Scientist: The target is an EF-Tu-like domain-containing protein with this sequence: MSEQLVGSVTHFFKGPSVAVVKVTEGHIDVGDRLHFVGHTTDFTETVSSMEVEHEKVEHAEAGDEIAIKVIDRARQHDQVFRVVSDE

The starting binder is a 91-residue miniprotein: SLAALEVEKAETKAAKEETSGIIVFYIRLLKKNKAQLVVEKARAKGKEGRARLEKAKKDVQDAKDDIAYYKEKLRHLKRKLVRVRAEIAAQ

Predicted complex (target, then binder):
Amino acid sequence: MSEQLVGSVTHFFKGPSVAVVKVTEGHIDVGDRLHFVGHTTDFTETVSSMEVEHEKVEHAEAGDEIAIKVIDRARQHDQVFRVVSDE
Amino acid sequence: SLAALEVEKAETKAAKEETSGIIVFYIRLLKKNKAQLVVEKARAKGKEGRARLEKAKKDVQDAKDDIAYYKEKLRHLKRKLVRVRAEIAAQ
Repeated sequence: MSEQLVGSVTHFFKGPSVAVVKVTEGHIDVGDRLHFVGHTTDFTETVSSMEVEHEKVEHAEAGDEIAIKVIDRARQHDQVFRVVSDE
Repeated sequence: SLAALEVEKAETKAAKEETSGIIVFYIRLLKKNKAQLVVEKARAKGKEGRARLEKAKKDVQDAKDDIAYYKEKLRHLKRKLVRVRAEIAAQ
């Protein structure tokens, strides 16, 4: 199983359970699996929806800052990898 | 179509009302968390007391962040509602 670094977490909003991700490489599409990794963070989330400026989008590329709903807490500076299926 | 615009208008109005209610909830939570922070400041002692104090500070900041998030969402929904109404009027 391989992963591609796509960005990092810039903020987390506890109430809505939303992680803000700055995409720095590659892309993210709805349906992708993202692996959040940090000192206290290690979880994988399927992207069920994502937003730019509170509007739903289906695709994000490097340079975009997106909000993704997550079930676990992410922290600022956590690395975000897209899981690449190669089985 | 006009029917699609009326649906979008109704959905936007509903989201606006829901978001307004969520803001009220988090304002009340902020008030509660600020009161708890005062308590923990007054009785912080030792390592465990400092840990409770840090949690209380974080809880206040989290509620502030959540209010800001929902207020920005509310602004977006208000602008969207104006746009949709204008599109309907242009029919």

Where do they meet?

Colleague: The binder's second helix lies across the target's strand residue Phe13, the adjoining Lys14-Gly15-Pro16 loop, and a loop carrying His54 and Glu55. The target's Arg73 and Arg75 flank the site. All structures and binding effects here are computed estimates, with no experimental test behind them.

Scientist: True or false: relative to the starting binder, our parent sequence, D66Y would favor binding.

Colleague: False; it is predicted to disfavor binding. The binder's Asp66 hydrogen-bonds to the backbone of target Lys14 and Gly15. A bulky ring probably cannot reproduce that fit, and the mutant has no reliable placement.

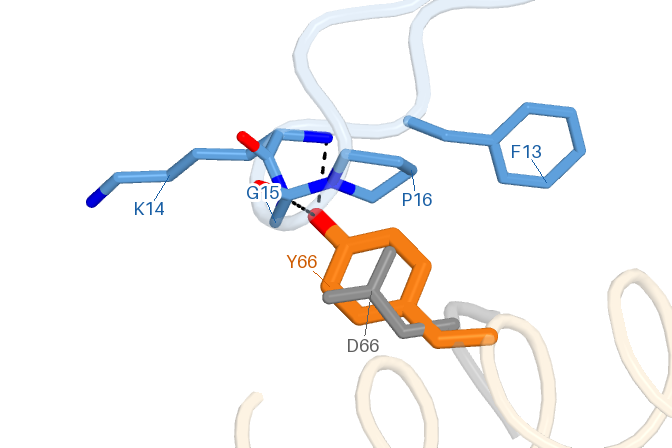
D66Y beside target Phe13, Lys14, Gly15 and Pro16, with the old side chain gray, the new one orange and target residues blue. These views use one predicted model apiece and draw its polar contacts as dashes; only those that persist from model to model count as bonds in the text.

Scientist: Would Y69D disrupt binding?

Colleague: Yes, predicted binding is disrupted. The binder's Tyr69 rests against target Phe13, Pro16 and His54. Aspartate leaves the docking uncertain, plausibly because a small, charged group is a poor partner for those rings.

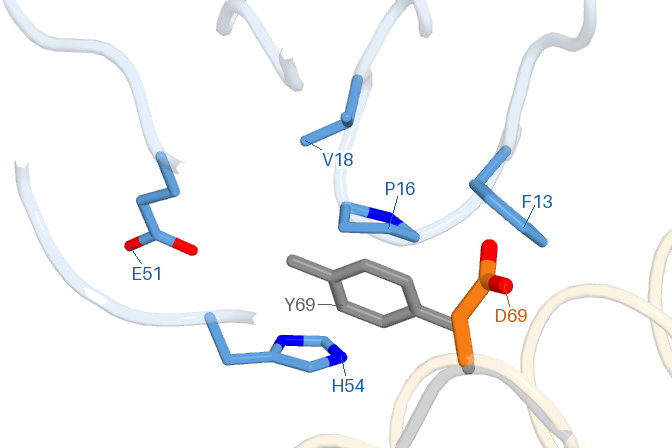
Y69D, overlaid on the parent's pose, near target Phe13, Pro16 and His54.

Scientist: If D66S and Y70L were made together, would binding suffer?

Colleague: No, it is expected to hold steady. The binder's Ser66 keeps the backbone bond to target Gly15 but loses Lys14, while Leu70 touches target Pro16 as tyrosine does. Elsewhere, binder Tyr26 gains a hydrogen bond to the Gly15 backbone, and binder Lys73 a salt bridge with target Glu51. These may offset the loss, but the parent sequence stays.

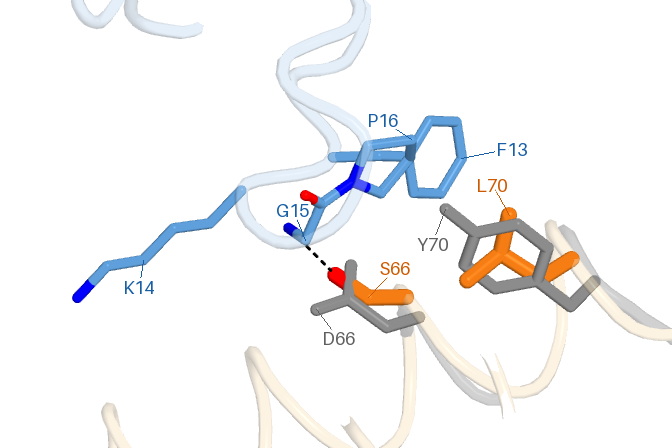
D66S and Y70L beside target Lys14, Gly15 and Pro16.

Scientist: Does D65Y with E72H strengthen or weaken the complex?

Colleague: It weakens the modeled complex. In the parent sequence, Asp65 lies against target Phe13 and Glu72 grazes target His54. The mutant has no dependable binding geometry, and this pair alone cannot show which mutation is responsible.

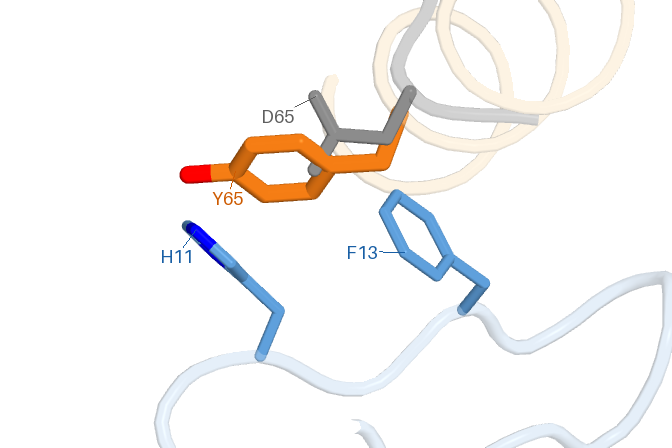
D65Y near target His11 and Phe13.

Scientist: Does the D62Y mutant lose affinity?

Colleague: Yes, predicted affinity drops. The binder's Asp62 sits against target Lys14, with the target's arginines nearby. Tyrosine's contacts are uncertain, but an acid probably suits this positive patch better than a large neutral ring.

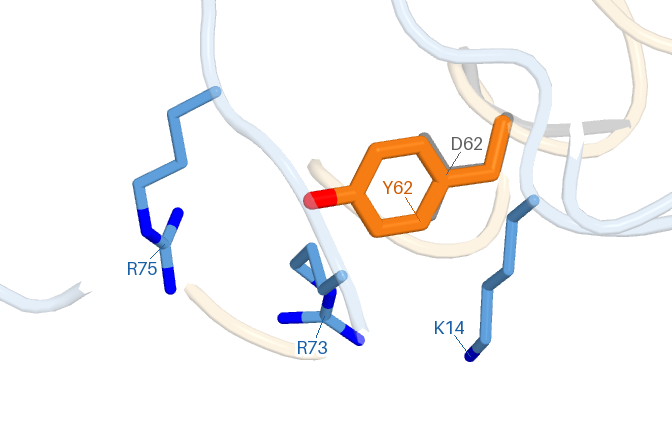
D62Y near target Lys14, Arg73 and Arg75.

Scientist: How would D66E change the interaction?

Colleague: It is predicted to weaken it, leaving no convincing bound arrangement. Glutamate keeps the charge but adds a methylene, which suggests that bonding to the backbone of target Lys14 and Gly15 depends on side-chain length.

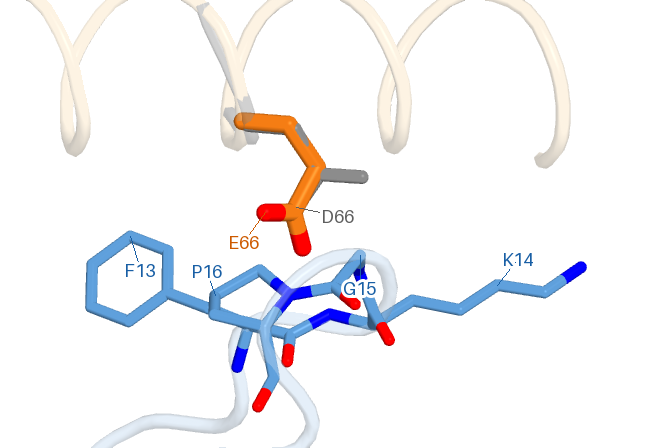
D66E, overlaid on the parent's pose, beside target Lys14 and Gly15.

Scientist: True or false: Y70V with K73H would favor binding.

Colleague: False; the pair is expected to disfavor it. The binder's Tyr70 covers target Pro16, and its Lys73 leans on target His54. Shorter replacements may not reach those partners, though the mutant's position is unresolved and neither mutation can be singled out.

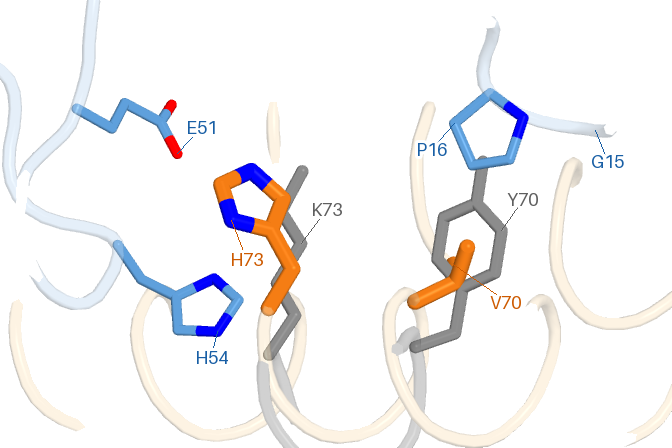
Y70V and K73H near target Pro16, Glu51 and His54.

Scientist: Would D66Y combined with K73Q disrupt binding?

Colleague: Yes, computed binding is worse, with no well-defined complex. The mutations replace binder side chains that meet the target's Lys14-Gly15 backbone and His54. D66Y is unfavorable by itself, so this says little about glutamine beyond its failure to compensate.

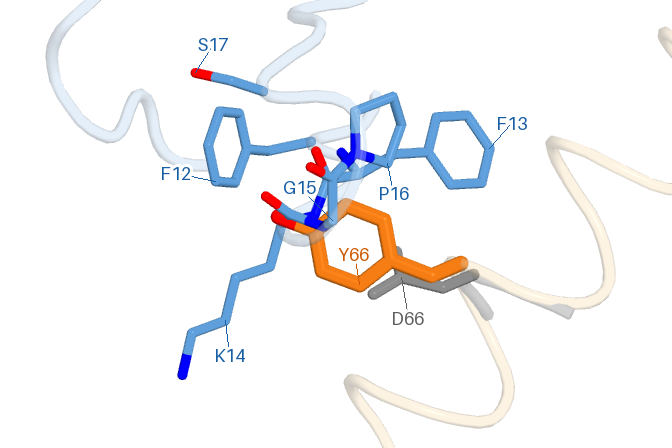
D66Y, overlaid on the parent's pose, beside target Phe13, Lys14, Gly15 and Pro16.

Scientist: If D65Y were made alone, would binding suffer?

Colleague: Yes, it is predicted to suffer, and the docking is again uncertain. This mutation is therefore harmful even without E72H. Target Phe13 might seem to invite an aromatic partner, but the space that binder Asp65 occupies may be too tight for one.

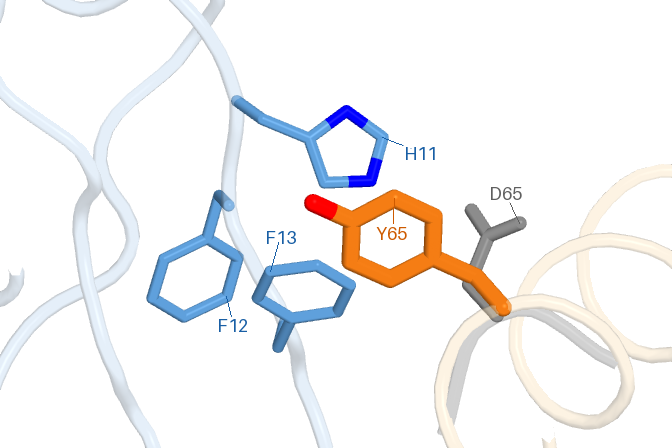
D65Y, overlaid on the parent's pose, near target His11, Phe12 and Phe13.

Scientist: Does K58E strengthen or weaken the complex?

Colleague: It strengthens the modeled complex greatly. The binder's Lys58, on the second helix, puts a positive charge close to target Arg73. Glu58 instead nestles against that arginine and forms salt bridges with both it and target Arg75. Turning repulsion into attraction probably explains the large gain. This mutant becomes the parent sequence.

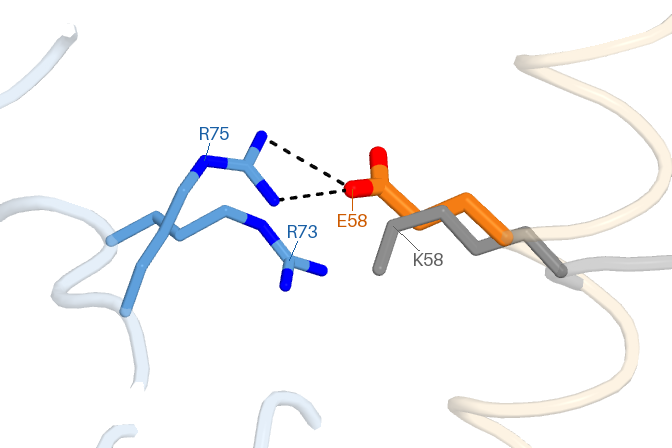
K58E beside target Arg73 and Arg75.

Scientist: On that background, does the mutant with E72S and H76Y lose affinity?

Colleague: No, it gains predicted affinity. Where binder Glu72 only brushes target His54, the shorter Ser72 hydrogen-bonds to it. Binder Tyr76, like the histidine it replaces, contacts target His54 and Glu55 and hydrogen-bonds to the latter. A salt bridge from binder Lys80 to Glu55 disappears. The new bond or the larger ring may outweigh that loss, but their contributions cannot be separated. Both mutations join K58E in the parent sequence.

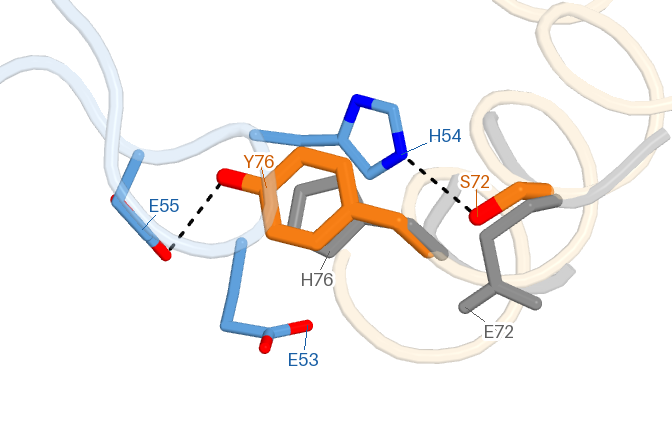
E72S and H76Y beside target Glu53, His54 and Glu55.

Scientist: How would D65E with Y69F change the interaction?

Colleague: It is expected to weaken it sharply. Yet binder Glu65 keeps the contacts Asp65 now makes, hydrogen-bonding to target His11 and touching Phe13, and binder Phe69 still meets target Phe13, Pro16 and His54. The contacts don't explain the drop, which could come from the longer acid, the missing hydroxyl or both.

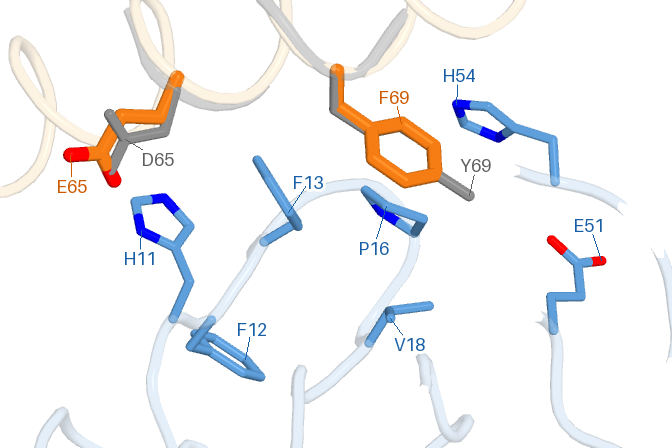
D65E and Y69F near target His11, Phe13, Pro16 and His54.

Scientist: True or false: Y26L with Y70W would favor binding.

Colleague: False; predicted binding declines. Tyr26, on the binder's first helix, skims target Gly15, whereas leucine makes no consistent contact. Binder Trp70 still lies on target Pro16, but binder Asp65 loses its hydrogen bond to target His11. The pair may shift how the binder sits, with each mutation's share unclear.

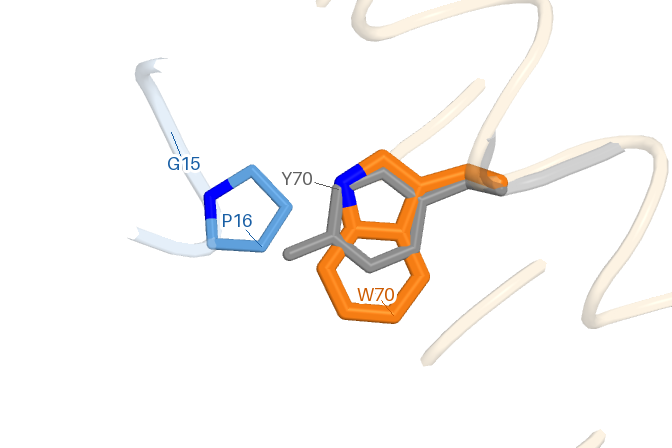
Y70W beside target Gly15 and Pro16.

Scientist: Would Y70F disrupt binding?

Colleague: No, modeled binding looks undisturbed. Phenylalanine preserves the contact with target Pro16, so the hydroxyl seems dispensable here. With no clear gain, the parent sequence keeps tyrosine.

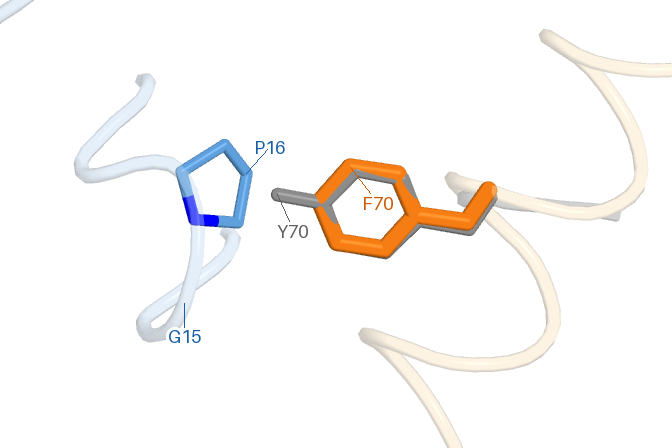
Y70F beside target Gly15 and Pro16.

Scientist: If D66N and Y76F were made, would binding suffer?

Colleague: Yes, it is predicted to suffer badly, and no trustworthy placement emerges. Asparagine removes the charge facing the target's Lys14-Gly15 backbone and swaps an acceptor oxygen for a donor group. Phenylalanine lacks the hydroxyl needed to hydrogen-bond to target Glu55. Either change could matter, even though both preserve shape.

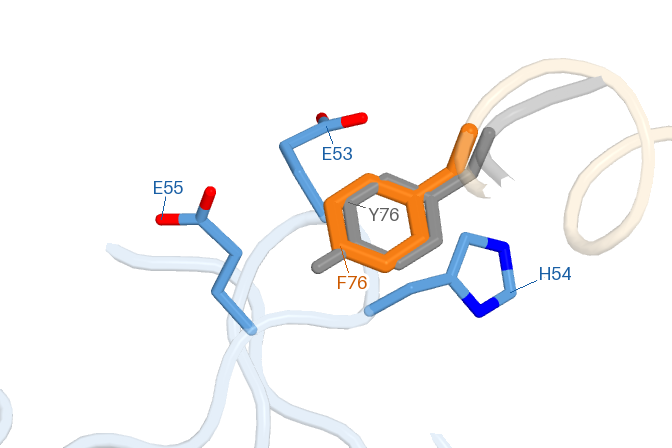
Y76F beside target Glu53, His54 and Glu55.

Scientist: Does D59L strengthen or weaken the complex?

Colleague: It weakens the predicted complex. Both aspartate and leucine at this second-helix position make only glancing contact with target Lys14, so direct contacts offer no explanation. Longer-range attraction between the acid and that lysine may be what is lost.

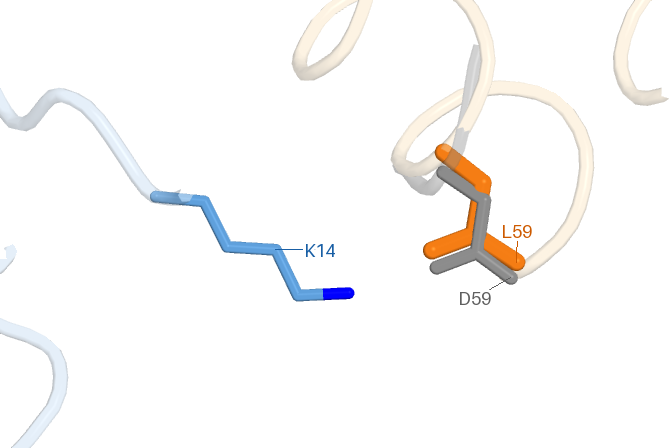
D59L near target Lys14.

Scientist: Does the K73L mutant lose affinity?

Colleague: No, computed affinity is preserved. Leucine rests against target His54 as the binder's lysine does, suggesting that this contact relies on hydrocarbon more than charge. The mutation is not carried forward.

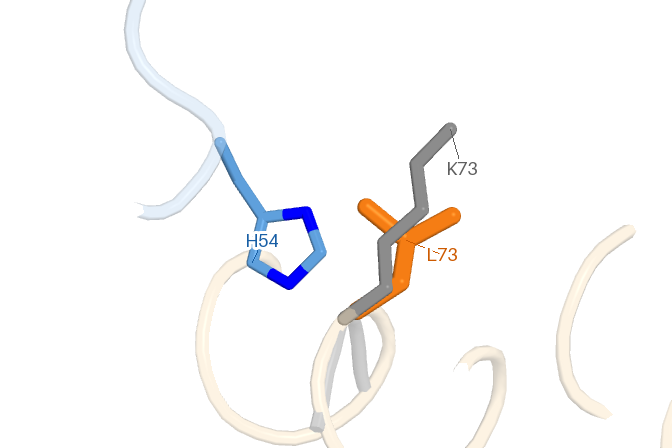
K73L beside target His54.

Scientist: Which design is best overall?

Colleague: The one carrying K58E, E72S and H76Y, which has a confidently modeled interface and is predicted to bind far better than the start: SLAALEVEKAETKAAKEETSGIIVFYIRLLKKNKAQLVVEKARAKGKEGRARLEKAKEDVQDAKDDIAYYKSKLRYLKRKLVRVRAEIAAQ

It also shows salt bridges from binder Asp62 to target Arg73 and from binder Arg83 to target Glu55.

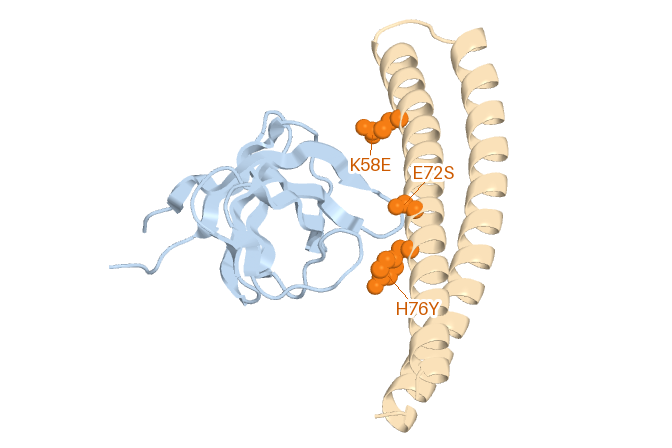
The whole final complex, with the target pale blue, the binder pale orange and the side chains changed by K58E, E72S and H76Y as orange spheres.

Scientist: So what does this target want from a binder?

Colleague: The predictions favor a helix that presents acids to the target's Lys14, Arg73 and Arg75. Binder Glu58 is the clearest case, supported by Asp62 and Asp59. In the middle, they favor binder Asp65 beside target His11 and Phe13, and a short hydrogen-bonding side chain at 66 for the target's loop backbone. Aspartate suits that role, while serine is tolerated alongside Y70L.

Further along, they favor binder Tyr69 against the target's rings, and tyrosine or phenylalanine at 70 over target Pro16. The target's His54-Glu55 loop accepts lysine or leucine at binder position 73 and is best served by Ser72 together with Tyr76.

They disfavor lysine at binder position 58, leucine at 59, tyrosine at 62, 65 or 66, glutamate at 66 and aspartate at 69. Conservative-looking mutations also deserve caution, since D65E with Y69F, and D66N with Y76F, both bring large predicted losses in binding.